Antibody Fv variants against procollagen C-endopeptidase enhancer 2

The target is the NTR domain of human procollagen C-endopeptidase enhancer 2: CQQKCRRTGTLEGNYCSSDFVLAGTVITTITRDGSLHATVSIINIYKEGNLAIQQAGKNMSARLTVVCKQCPLLRRGLNYIIMGQVGEDGRGKIMPNSFIMMFKTKNQKLLDALKNKQC

The starting Fv, numbered sequentially along each chain, is: VH: EVQLVESGGGLVQPGRSLRLSCTASGFTLSDYEIDWVRQAPGKGLEWVAEILNREGPTHTEYAESVKGRFTISRDDSKSIVYLQMNSLRTEDTALYYCTRVQDIIEDFDDYDVMDVWGKGTTVTVSS VL: DIQMTQSPSSVSASVGDRVTITCRASQSIFDFLNWYQQKPGKAPKLLIYKASTLQSGVPSRFSGSGSGTDFTLTISSLQPEDFASYFCQQSRFPPYTFGGGTKVEME

The predicted pose of the binder on its target:
């Protein structure tokens, strides 16, 4: 794992290079074997890819593995835009270079515009 | 020197309109969100409105107490932000500040702060 | 809307005193809390963001603490230039509401 990770690249570039892009609330986190395993409640999906989505009625969730538990640090109860790759088991894989940002209502228009973009 | 200077305040009767101006210098206005905050005499601070920078889709938000009556806008070529205040009420009497909002990014979280304030312009609404 | 309740509304203190100001949010704002100082006749000035991080140029006698709903601003040894009003502000959700203010005045 890298000593330090940081958000790099553009929003558009990261959108195009990622398998999935979603907005979600971090509900649970469990640390296991140096990785963070999170369940996120989905607010919106901008790019689903092959990400496994658990659905119970109208509630949708996804399971993510943050490969290096220190980086990025996802805070339980906060809303994030999360971009990553889909692992073989259908879980989202979050690497130190994966694009993560706080989900704000004022950024929603930018994200909605990306939903129609062809990479 | 980074500065914000408000103008356009005055004494007006209820139901009338005023337009406030906020002139920016020492920085590129188009890079920043600008908010208006007001302070009634002897009272605390009340957030009024926000306008995002021009580089993305235009976004404005308003406090419920002014929604529908106030309009925030910007002219980045002139380095000015405006607050158009229509249907003024006595409770709109206040010192009006414009503020520059800075995004501070820590650990993938954004912390918005008002790091530059003008001196304010006084609006008095009375008969 | 998130209500910000600030106490006390005023405090009389002497130079050298420790002053504590509290701010309570009506719902969790995590650490999205700012503190501002306003001297008479002047615009507010940012002191603290992220509940506890000092803005550049702010003396170390100022400190902030708290998360969730309860927050504290402390001045460890009051100086003459610290007599002012202090405001908390939540920055989690619009409207970005301020507390009612605390006036720190000379005893």
């Amino acid at each position: 794992c890298q000593q330090k990770c940081r958000r790099t690249g553009t929003l558009e570039g990261n959108y195009c290079s990622s398998d999935f892009v979603l907005a979600g609330t971090v509900i649970t986190t469990i640390t296991r074997d140096g990785s963070l395993h999170a369940t996120v409640s989905i607010i919106n999906i901008y790019k689903e890819g092959n990400l496994a989505i658990q659905q119970a009625g109208k509630n949708m969730s996804a399971r993510l593995t943050v490969v290096c538990k220190q980086c990025p640090l996802l805070r339980r109860g906060l809303n994030y835009i999360i971009m990553g790759q889909v692992g073989e088991d259908g879980r989202g894989k979050i690497m130190p270079n994966s694009f993560i940002m706080m989900f704000k209502t004022k950024n929603q228009k930018l994200l909605d515009a990306l939903k129609n973009k062809q990479c | 020197e980074v500065q914000l200077v408000e103008s356009g305040g005055g004494l007006v009767q209820p139901g009338r309109s005023l337009r406030l101006s906020c002139t920016a210098s020492g920085f590129t206005l188009s890079d920043y969100e600008i908010d208006w905050v007001r302070q009634a005499p002897g009272k605390g601070l009340e957030w009024v409105a926000e306008i995002l920078n021009r580089e993305g889709p235009t976004h404005t938000e308003y406090a419920e107490s002014v929604k529908g009556r106030f309009t925030i806008s910007r002219d980045d070529s002139k380095s000015i932000v405006y607050l158009q205040m229509n249907s003024l009420r006595t409770e709109d009497t206040a010192l009006y500040y414009c503020t520059r909002v800075q995004d501070i990014i820590e650990d993938f979280d954004d912390y918005d702060v008002m790091d530059v304030w003008g001196k304010g312009t006084t609006v008095t609404v009375s008969s | 809307d998130i209500q910000m309740t600030q106490s006390p509304s005023s405090v009389s203190a002497s130079v050298g005193d420790r002053v504590t100001i509290t701010c309570r949010a009506s719902q969790s704002i995590f650490d999205f809390l700012n503190w501002y100082q306003q001297k008479p006749g002047k615009a507010p000035k940012l002191l603290i963001y992220k509940a506890s991080t000092l803005q550049s140029g702010v003396p170390s006698r100022f400190s902030g603490s708290g998360s969730g709903t309860d927050f504290t601003l402390t001045i460890s040894s009051l100086q003459p230039e610290d007599f002012a009003s202090y405001f908390c502000q939540q920055s989690r959700f619009p409207p970005y509401t301020f507390g009612g203010g605390t006036k720190v005045e000379m005893e």

All structures and binding effects here are computed and would need confirming by experiment.

Round 1 substitutes H to D at VH position 59 and D to W at VL position 31. The starting design has no reliable pose, so the old contacts are unknown. The variant is predicted to underperform the start, which remains the current lead. Its pose is also uncertain, and neither substitution can be singled out.

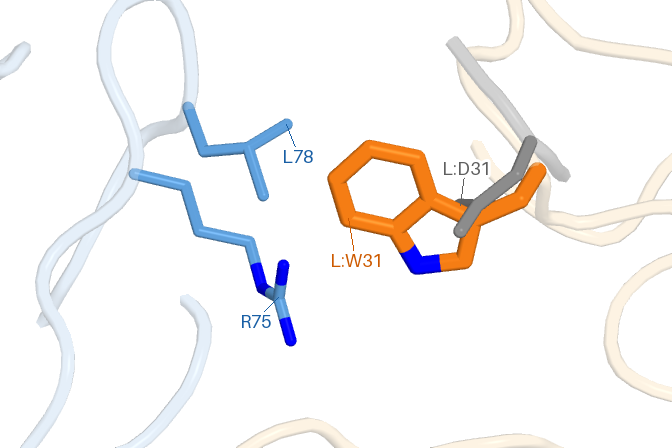
D to W at VL 31 near target R75 and L78, with the old side chain gray, the new one orange and target residues blue. Throughout, dashed lines are the polar contacts of just the one model drawn; the text follows the consensus of the predictions, so the two can differ.

Round 2 tries I to E at VH position 105 in CDR-H3, again without known contacts. Where this substitution is made, predicted affinity slips. A charge replaces a hydrophobic side chain, but no dependable structure shows why that hurts.

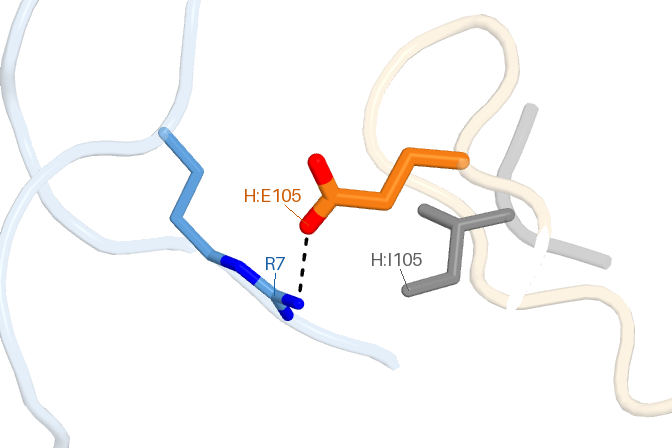
I to E at VH 105, with target R7.

Round 3 combines three VH substitutions: E to D at position 33, F to N at 108 and D to Q at 112. Their original partners are unresolved. Against the current lead, the set is expected to lose on binding. The pose stays uncertain, and the cost could lie in the shorter acid, the missing ring or the lost charge.

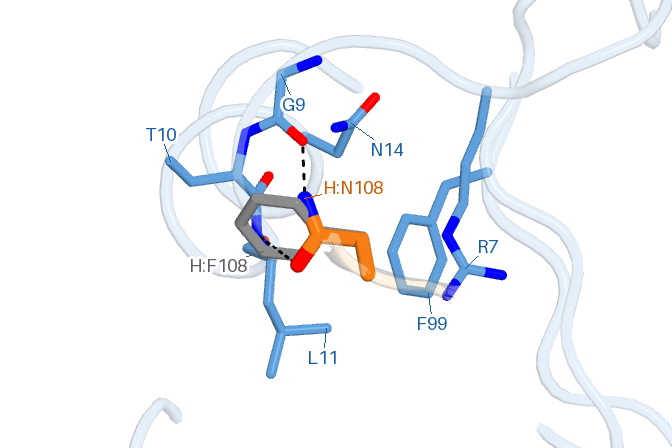
F to N at VH 108, with the old binder overlaid on the new pose near target R7, T10, L11 and F99.

Round 4 tries I to H at VH position 105, whose contacts are still undefined. With this substitution, computed affinity holds, and the lead is unchanged. Histidine seems more acceptable than glutamate, perhaps because it can remain neutral.

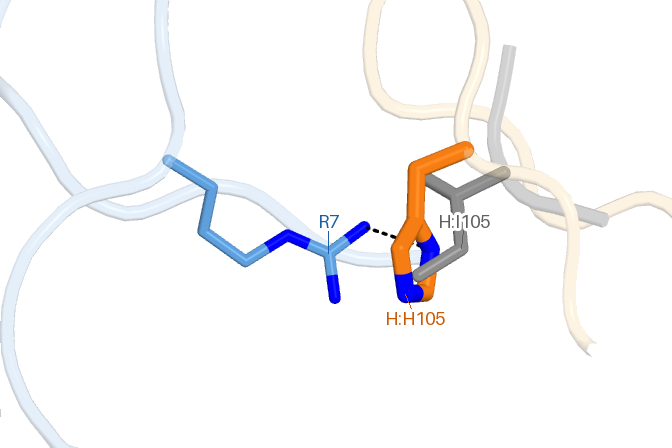
I to H at VH 105, with target R7.

Round 5 substitutes D to E at VH position 103, another CDR-H3 residue without an assigned partner. Given this substitution, the Fv is expected to bind the target better, and it becomes the current lead. The model now settles on a pose, with VH E103 grazing target R7 and K104. The extra methylene may bring the carboxylate nearer these positive charges.

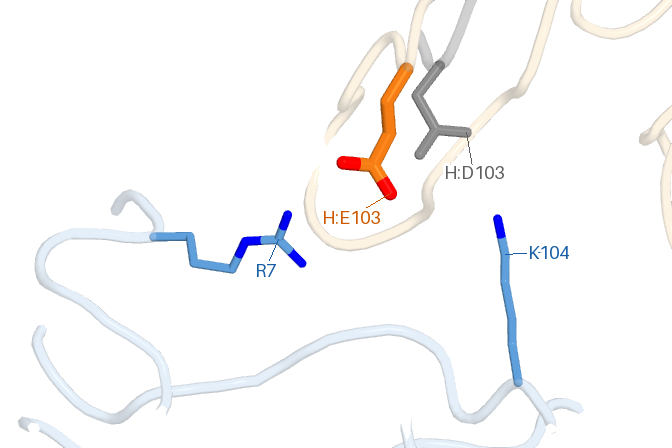
D to E at VH 103, with target R7 and K104.

Round 6 substitutes F to Y at VH position 108 and D to E at VH 109. The phenylalanine rests against target C5, R6, R7, P72 and I100. The aspartate forms a salt bridge with target R75, hydrogen bonds to Y80 and touches M102. The pair is predicted to make the Fv a much looser binder than the current lead. No reliable pose remains, suggesting that at least one site is too closely fitted for an added hydroxyl or methylene.

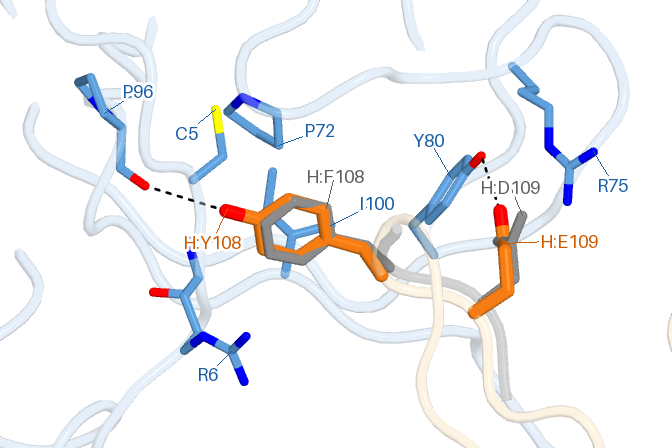
F to Y at VH 108 and D to E at VH 109, with target C5, P72, R75, Y80 and I100.

Round 7 assesses D to Y at VH position 110, where aspartate pairs with target R7 and lies against M102 and K104. The variant is predicted to underperform the current lead by a wide margin. Its placement is uncertain, and trading the salt bridge for a bulky neutral ring is a plausible cause.

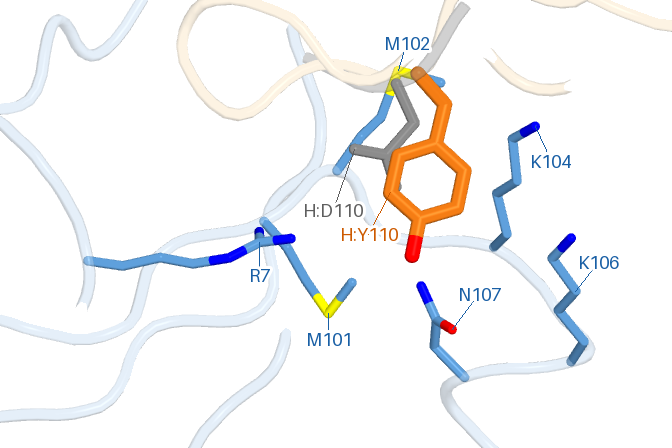
D to Y at VH 110, with target R7, M102 and K104.

Round 8 brings together E to F at VH position 55, F to Y at VH 108 and F to M at VL 32. VH E55 brushes target L110, VH F108 covers the patch around target P72, and VL F32 meets target M102. Where these substitutions are made, predicted affinity falls sharply and the pose becomes unreliable. Tyrosine at VH 108 is suspect after appearing in both this loss and round 6, though neither isolates it.

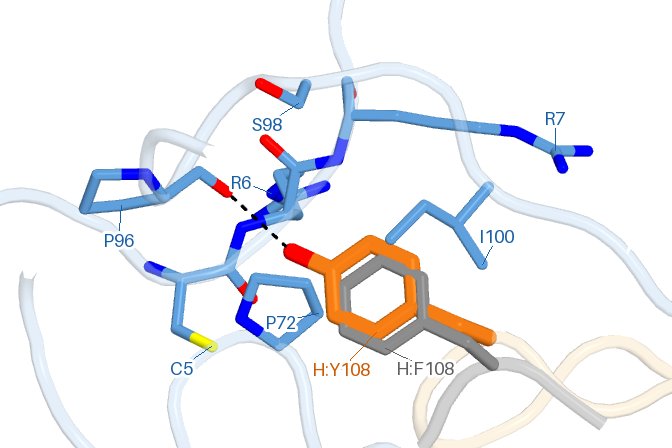
F to Y at VH 108, with target C5, R6, R7, P72 and I100.

Round 9 tries I to K at VH position 105, where isoleucine lies along target R7. Against the current lead, lysine is expected to lose heavily on binding. No trustworthy pose results. Repulsion from the arginine may contribute, but glutamate also lost, so an uncharged side chain may be what this site prefers.

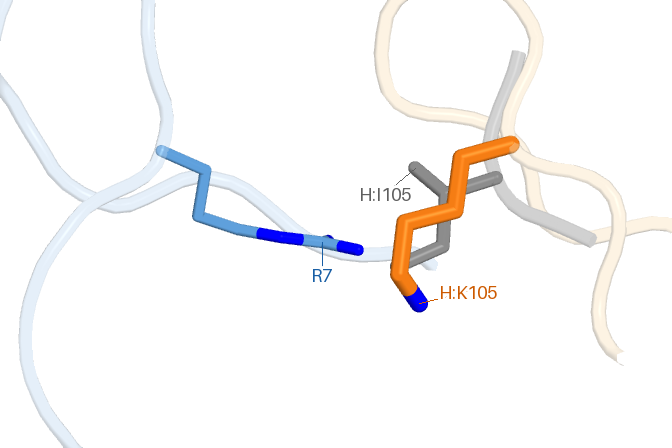
I to K at VH 105, with target R7.

Round 10 pairs D to V at VH position 110 with F to W at VL 30. The aspartate bridges to target R7, and the phenylalanine sits against target G77 and L78. As a result of the pair, computed affinity decreases steeply. The new contacts are uncertain, and either the lost charge or the larger ring could be responsible.

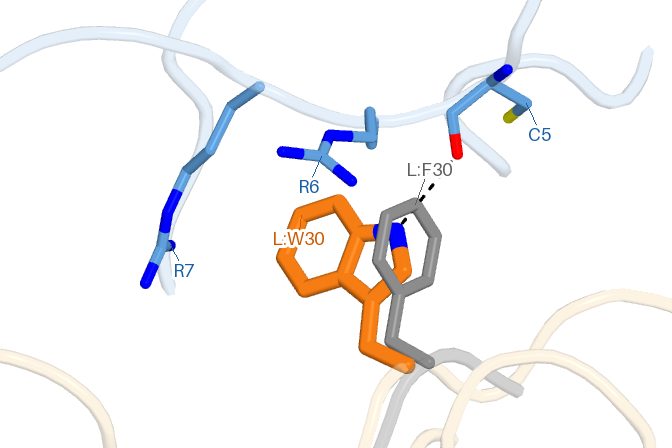
F to W at VL 30, with the old binder overlaid on the new pose near target C5, R6 and R7.

Round 11 substitutes D to Y at VH position 112, F to V at VL 30 and F to H at VL 32. The aspartate forms a salt bridge with target K104, while the two rings cover target G77, L78 and M102. Given all three, the Fv is expected to bind far worse. It cannot be placed reliably, perhaps because an ion pair and hydrophobic surface go at once.

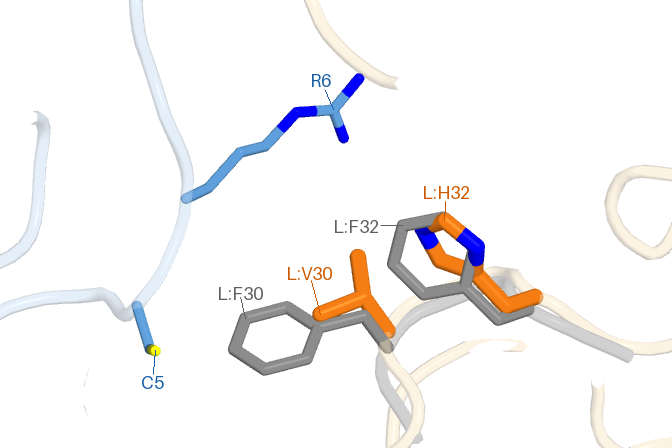
F to V at VL 30 and F to H at VL 32, with the old binder overlaid on the new pose near target C5 and R6.

Round 12 makes Y to Q at VH position 111 and F to D at VL 32. The tyrosine hydrogen bonds to target R75, and the phenylalanine contacts target M102. As modelled, these substitutions make a much looser binder than the current lead. The pose is unresolved. A carboxylate should be a poor partner for methionine, though losing the tyrosine may matter as much.

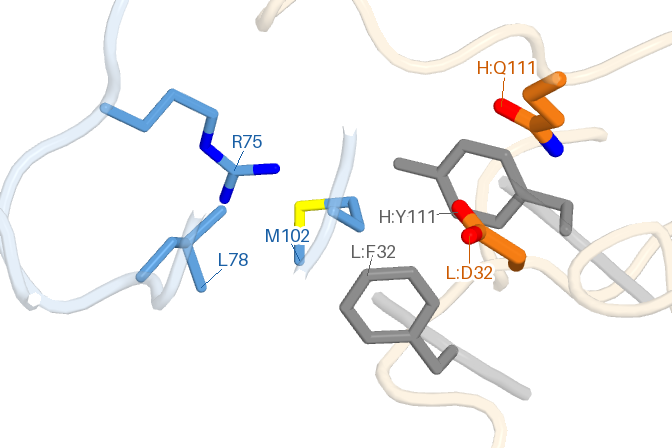
F to D at VL 32 and Y to Q at VH 111, with target R75, L78 and M102.

Round 13 assesses N to I at VH position 53, D to E at VH 110 and R to Q at VL 92. Only the aspartate has steady partners, target R7, M102 and K104. The variant is predicted to outperform the current lead by a wide margin, and all three substitutions carry forward.

VH I53 makes no lasting contact, VH E110 leans on target K104 without the R7 bridge, and VL Q92 skims target L78 and M102. Elsewhere, VH E55 gains a hydrogen bond to the target L11 backbone, VH H59 meets target K106 and VH D107 meets target P72, while VH F108 leaves target R6 and R7. Removing an arginine near a basic surface may help, but this round cannot apportion the gain.

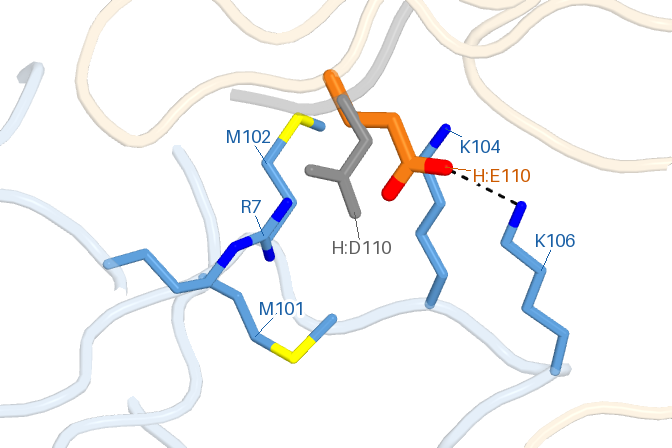
D to E at VH 110, with target R7, M102 and K104.

Round 14 reverts E to D at VH position 110, where glutamate touches target K104. Where this substitution is made, predicted affinity is preserved, and the lead keeps glutamate. Aspartate regains the target R7 bridge and adds a backbone hydrogen bond with K104. VH I105 and F108 also engage target R7, but VH E55 approaches the like charge of target E12, possibly offsetting this. The tie suggests that the previous gain came from VH 53, VL 92 or both.

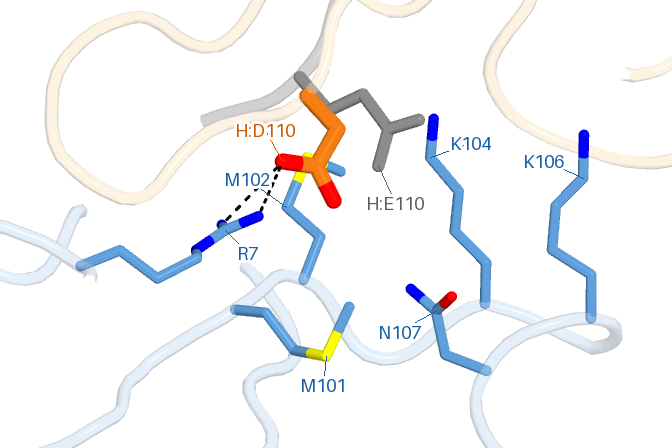
E to D at VH 110, with target R7, M102 and K104.

Round 15 substitutes L to W at VH position 52 and D to F at VH 107, which contact target K106 and P72 respectively. Against the current lead, the pair is expected to lose on binding. Both rings keep those partners, and tryptophan reaches target L110. However, VH H59 leaves target T105 and K106, VH F108 leaves target C5, and VH R54 nears the positive target R7. The added bulk may displace neighboring residues.

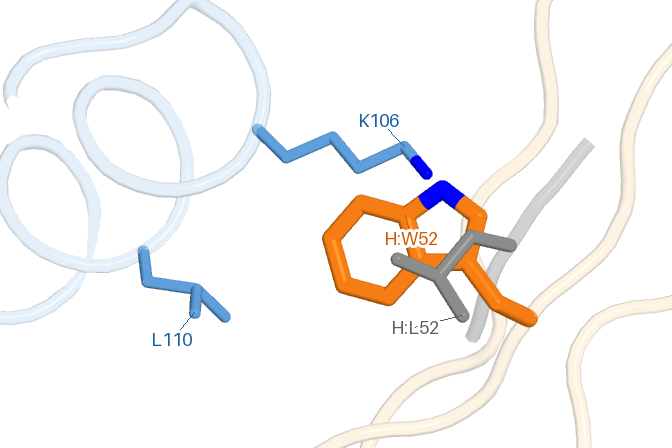
L to W at VH 52, with target K106 and L110.

Round 16 reverts I to N at VH position 53, a CDR-H2 site without persistent target contact. As a result, computed affinity decreases, so isoleucine stays. Asparagine also has no steady partner. VH E110 gains a bridge to target K104, but VH E55 loses its bond to target L11, and VH H59 and F108 lose target T105 and C5 respectively. Isoleucine probably helps indirectly by shaping its loop.

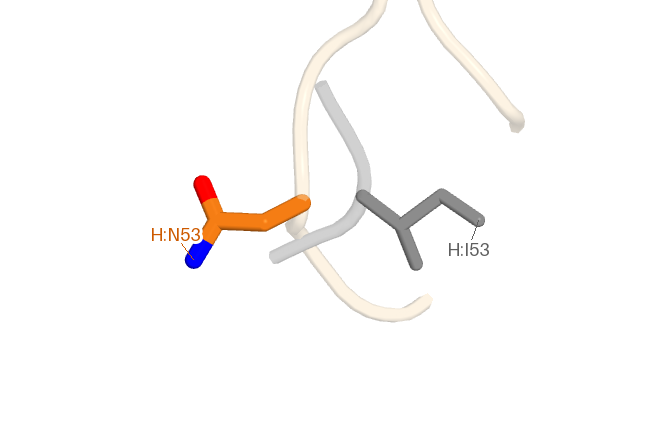
I to N at VH 53, with no target residue close enough to draw.

Round 17 combines D to G at VH position 107 with E to D at VH 110. The old residues lie against target P72 and K104 respectively. Given both substitutions, the Fv is predicted to bind better, and it becomes the current lead. Glycine only brushes target P72, VH D110 bridges to target R7 and touches M102, and VH H59 loses target T105. Since aspartate alone tied in round 14, glycine appears to make the difference, perhaps by letting CDR-H3 turn more easily.

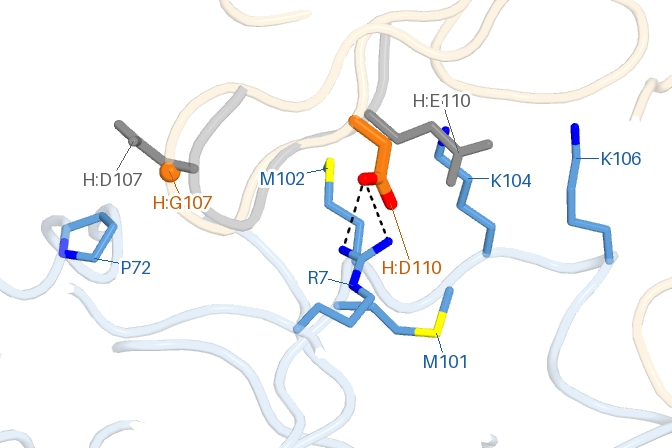
E to D at VH 110 and D to G at VH 107, with target R7, P72, M102 and K104.

Round 18 makes R to K at VH position 54 and F to W at VH 108. The arginine lightly contacts target M101, N107 and L110, while the phenylalanine nestles among target C5, P72, L74, Y80 and I100. The pair is expected to make a far looser binder than the current lead. No dependable pose survives. The indole may be too large for that site, although a cost from lysine cannot be excluded.

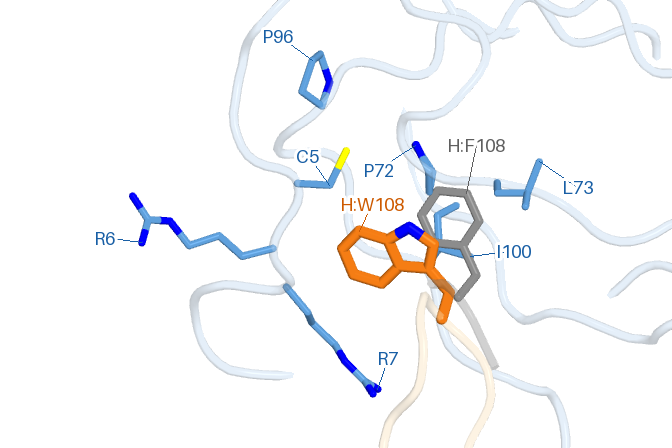
F to W at VH 108, with target C5, P72, L73 and I100.

Round 19 assesses three VH substitutions: P to M at position 57, I to W at 105 and D to W at 110. Proline grazes target L110, isoleucine touches target R7, and aspartate engages target R7 and M102. The variant is predicted to perform like the current lead, which is retained. VH M57 reaches target K109, L110 and A113, and VH W105 covers target R7 and M101. VH W110 spreads over target M101, M102, K104 and K106, with a backbone hydrogen bond to K104. The broader packing may be balanced by the lost salt bridge and by VH E55 nearing target E12.

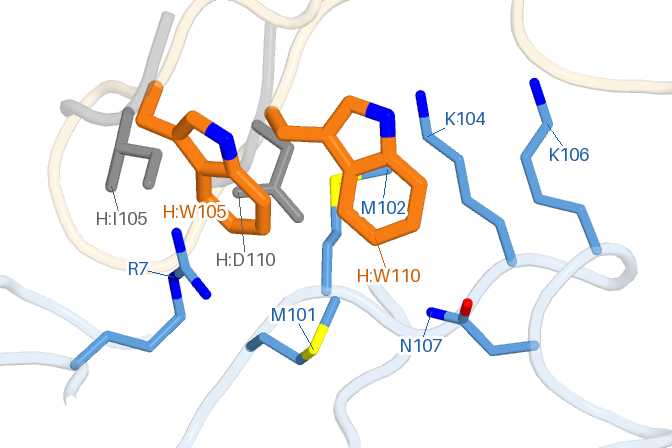
D to W at VH 110 and I to W at VH 105, with target R7, M101, M102, K104 and K106.

The best design is the round 17 lead, predicted to bind far better than the start. It carries N to I at VH 53, D to E at VH 103, D to G at VH 107 and R to Q at VL 92: VH: EVQLVESGGGLVQPGRSLRLSCTASGFTLSDYEIDWVRQAPGKGLEWVAEILIREGPTHTEYAESVKGRFTISRDDSKSIVYLQMNSLRTEDTALYYCTRVQEIIEGFDDYDVMDVWGKGTTVTVSS VL: DIQMTQSPSSVSASVGDRVTITCRASQSIFDFLNWYQQKPGKAPKLLIYKASTLQSGVPSRFSGSGSGTDFTLTISSLQPEDFASYFCQQSQFPPYTFGGGTKVEME

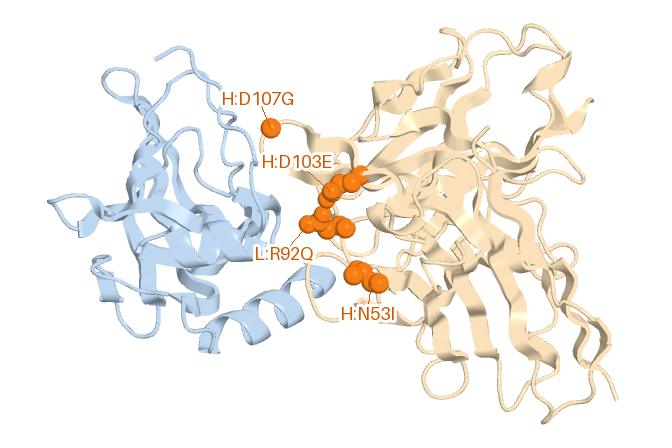
The final complex, with the target pale blue, the binder pale orange and side chains that differ from the start as orange spheres.

For this target, the predictions favor an acidic binder with a few well-fitted aromatic rings. In the confidently modelled final interface, VH E33, E50 and D112 pair with target K106, and VH D112 also reaches target K104. VH D109 and VL D31 pair with target R75, supported by a hydrogen bond from VH Y111. VH D110 meets target R7, and VH E55 bonds to the backbone of target L11 and E12. Phenylalanine suits VH 108, against the hydrophobic patch around target P72 and I100, and also VL 30 and 32, over target G77, L78 and M102.

Around that core, the predictions favor glutamate at VH 103, isoleucine at VH 53, glycine at VH 107 and an uncharged residue at VH 105. Glutamine at VL 92 is compatible, though its own contribution is untested. VH 110 accepts either acid, and even tryptophan alongside other substitutions, whereas tyrosine alone fares badly. The predictions argue against charge at VH 105 and, on evidence from combined substitutions only, against replacing the interface phenylalanines or removing the acids facing target R75 and K104. Larger side chains that merely add contact bring no predicted gain.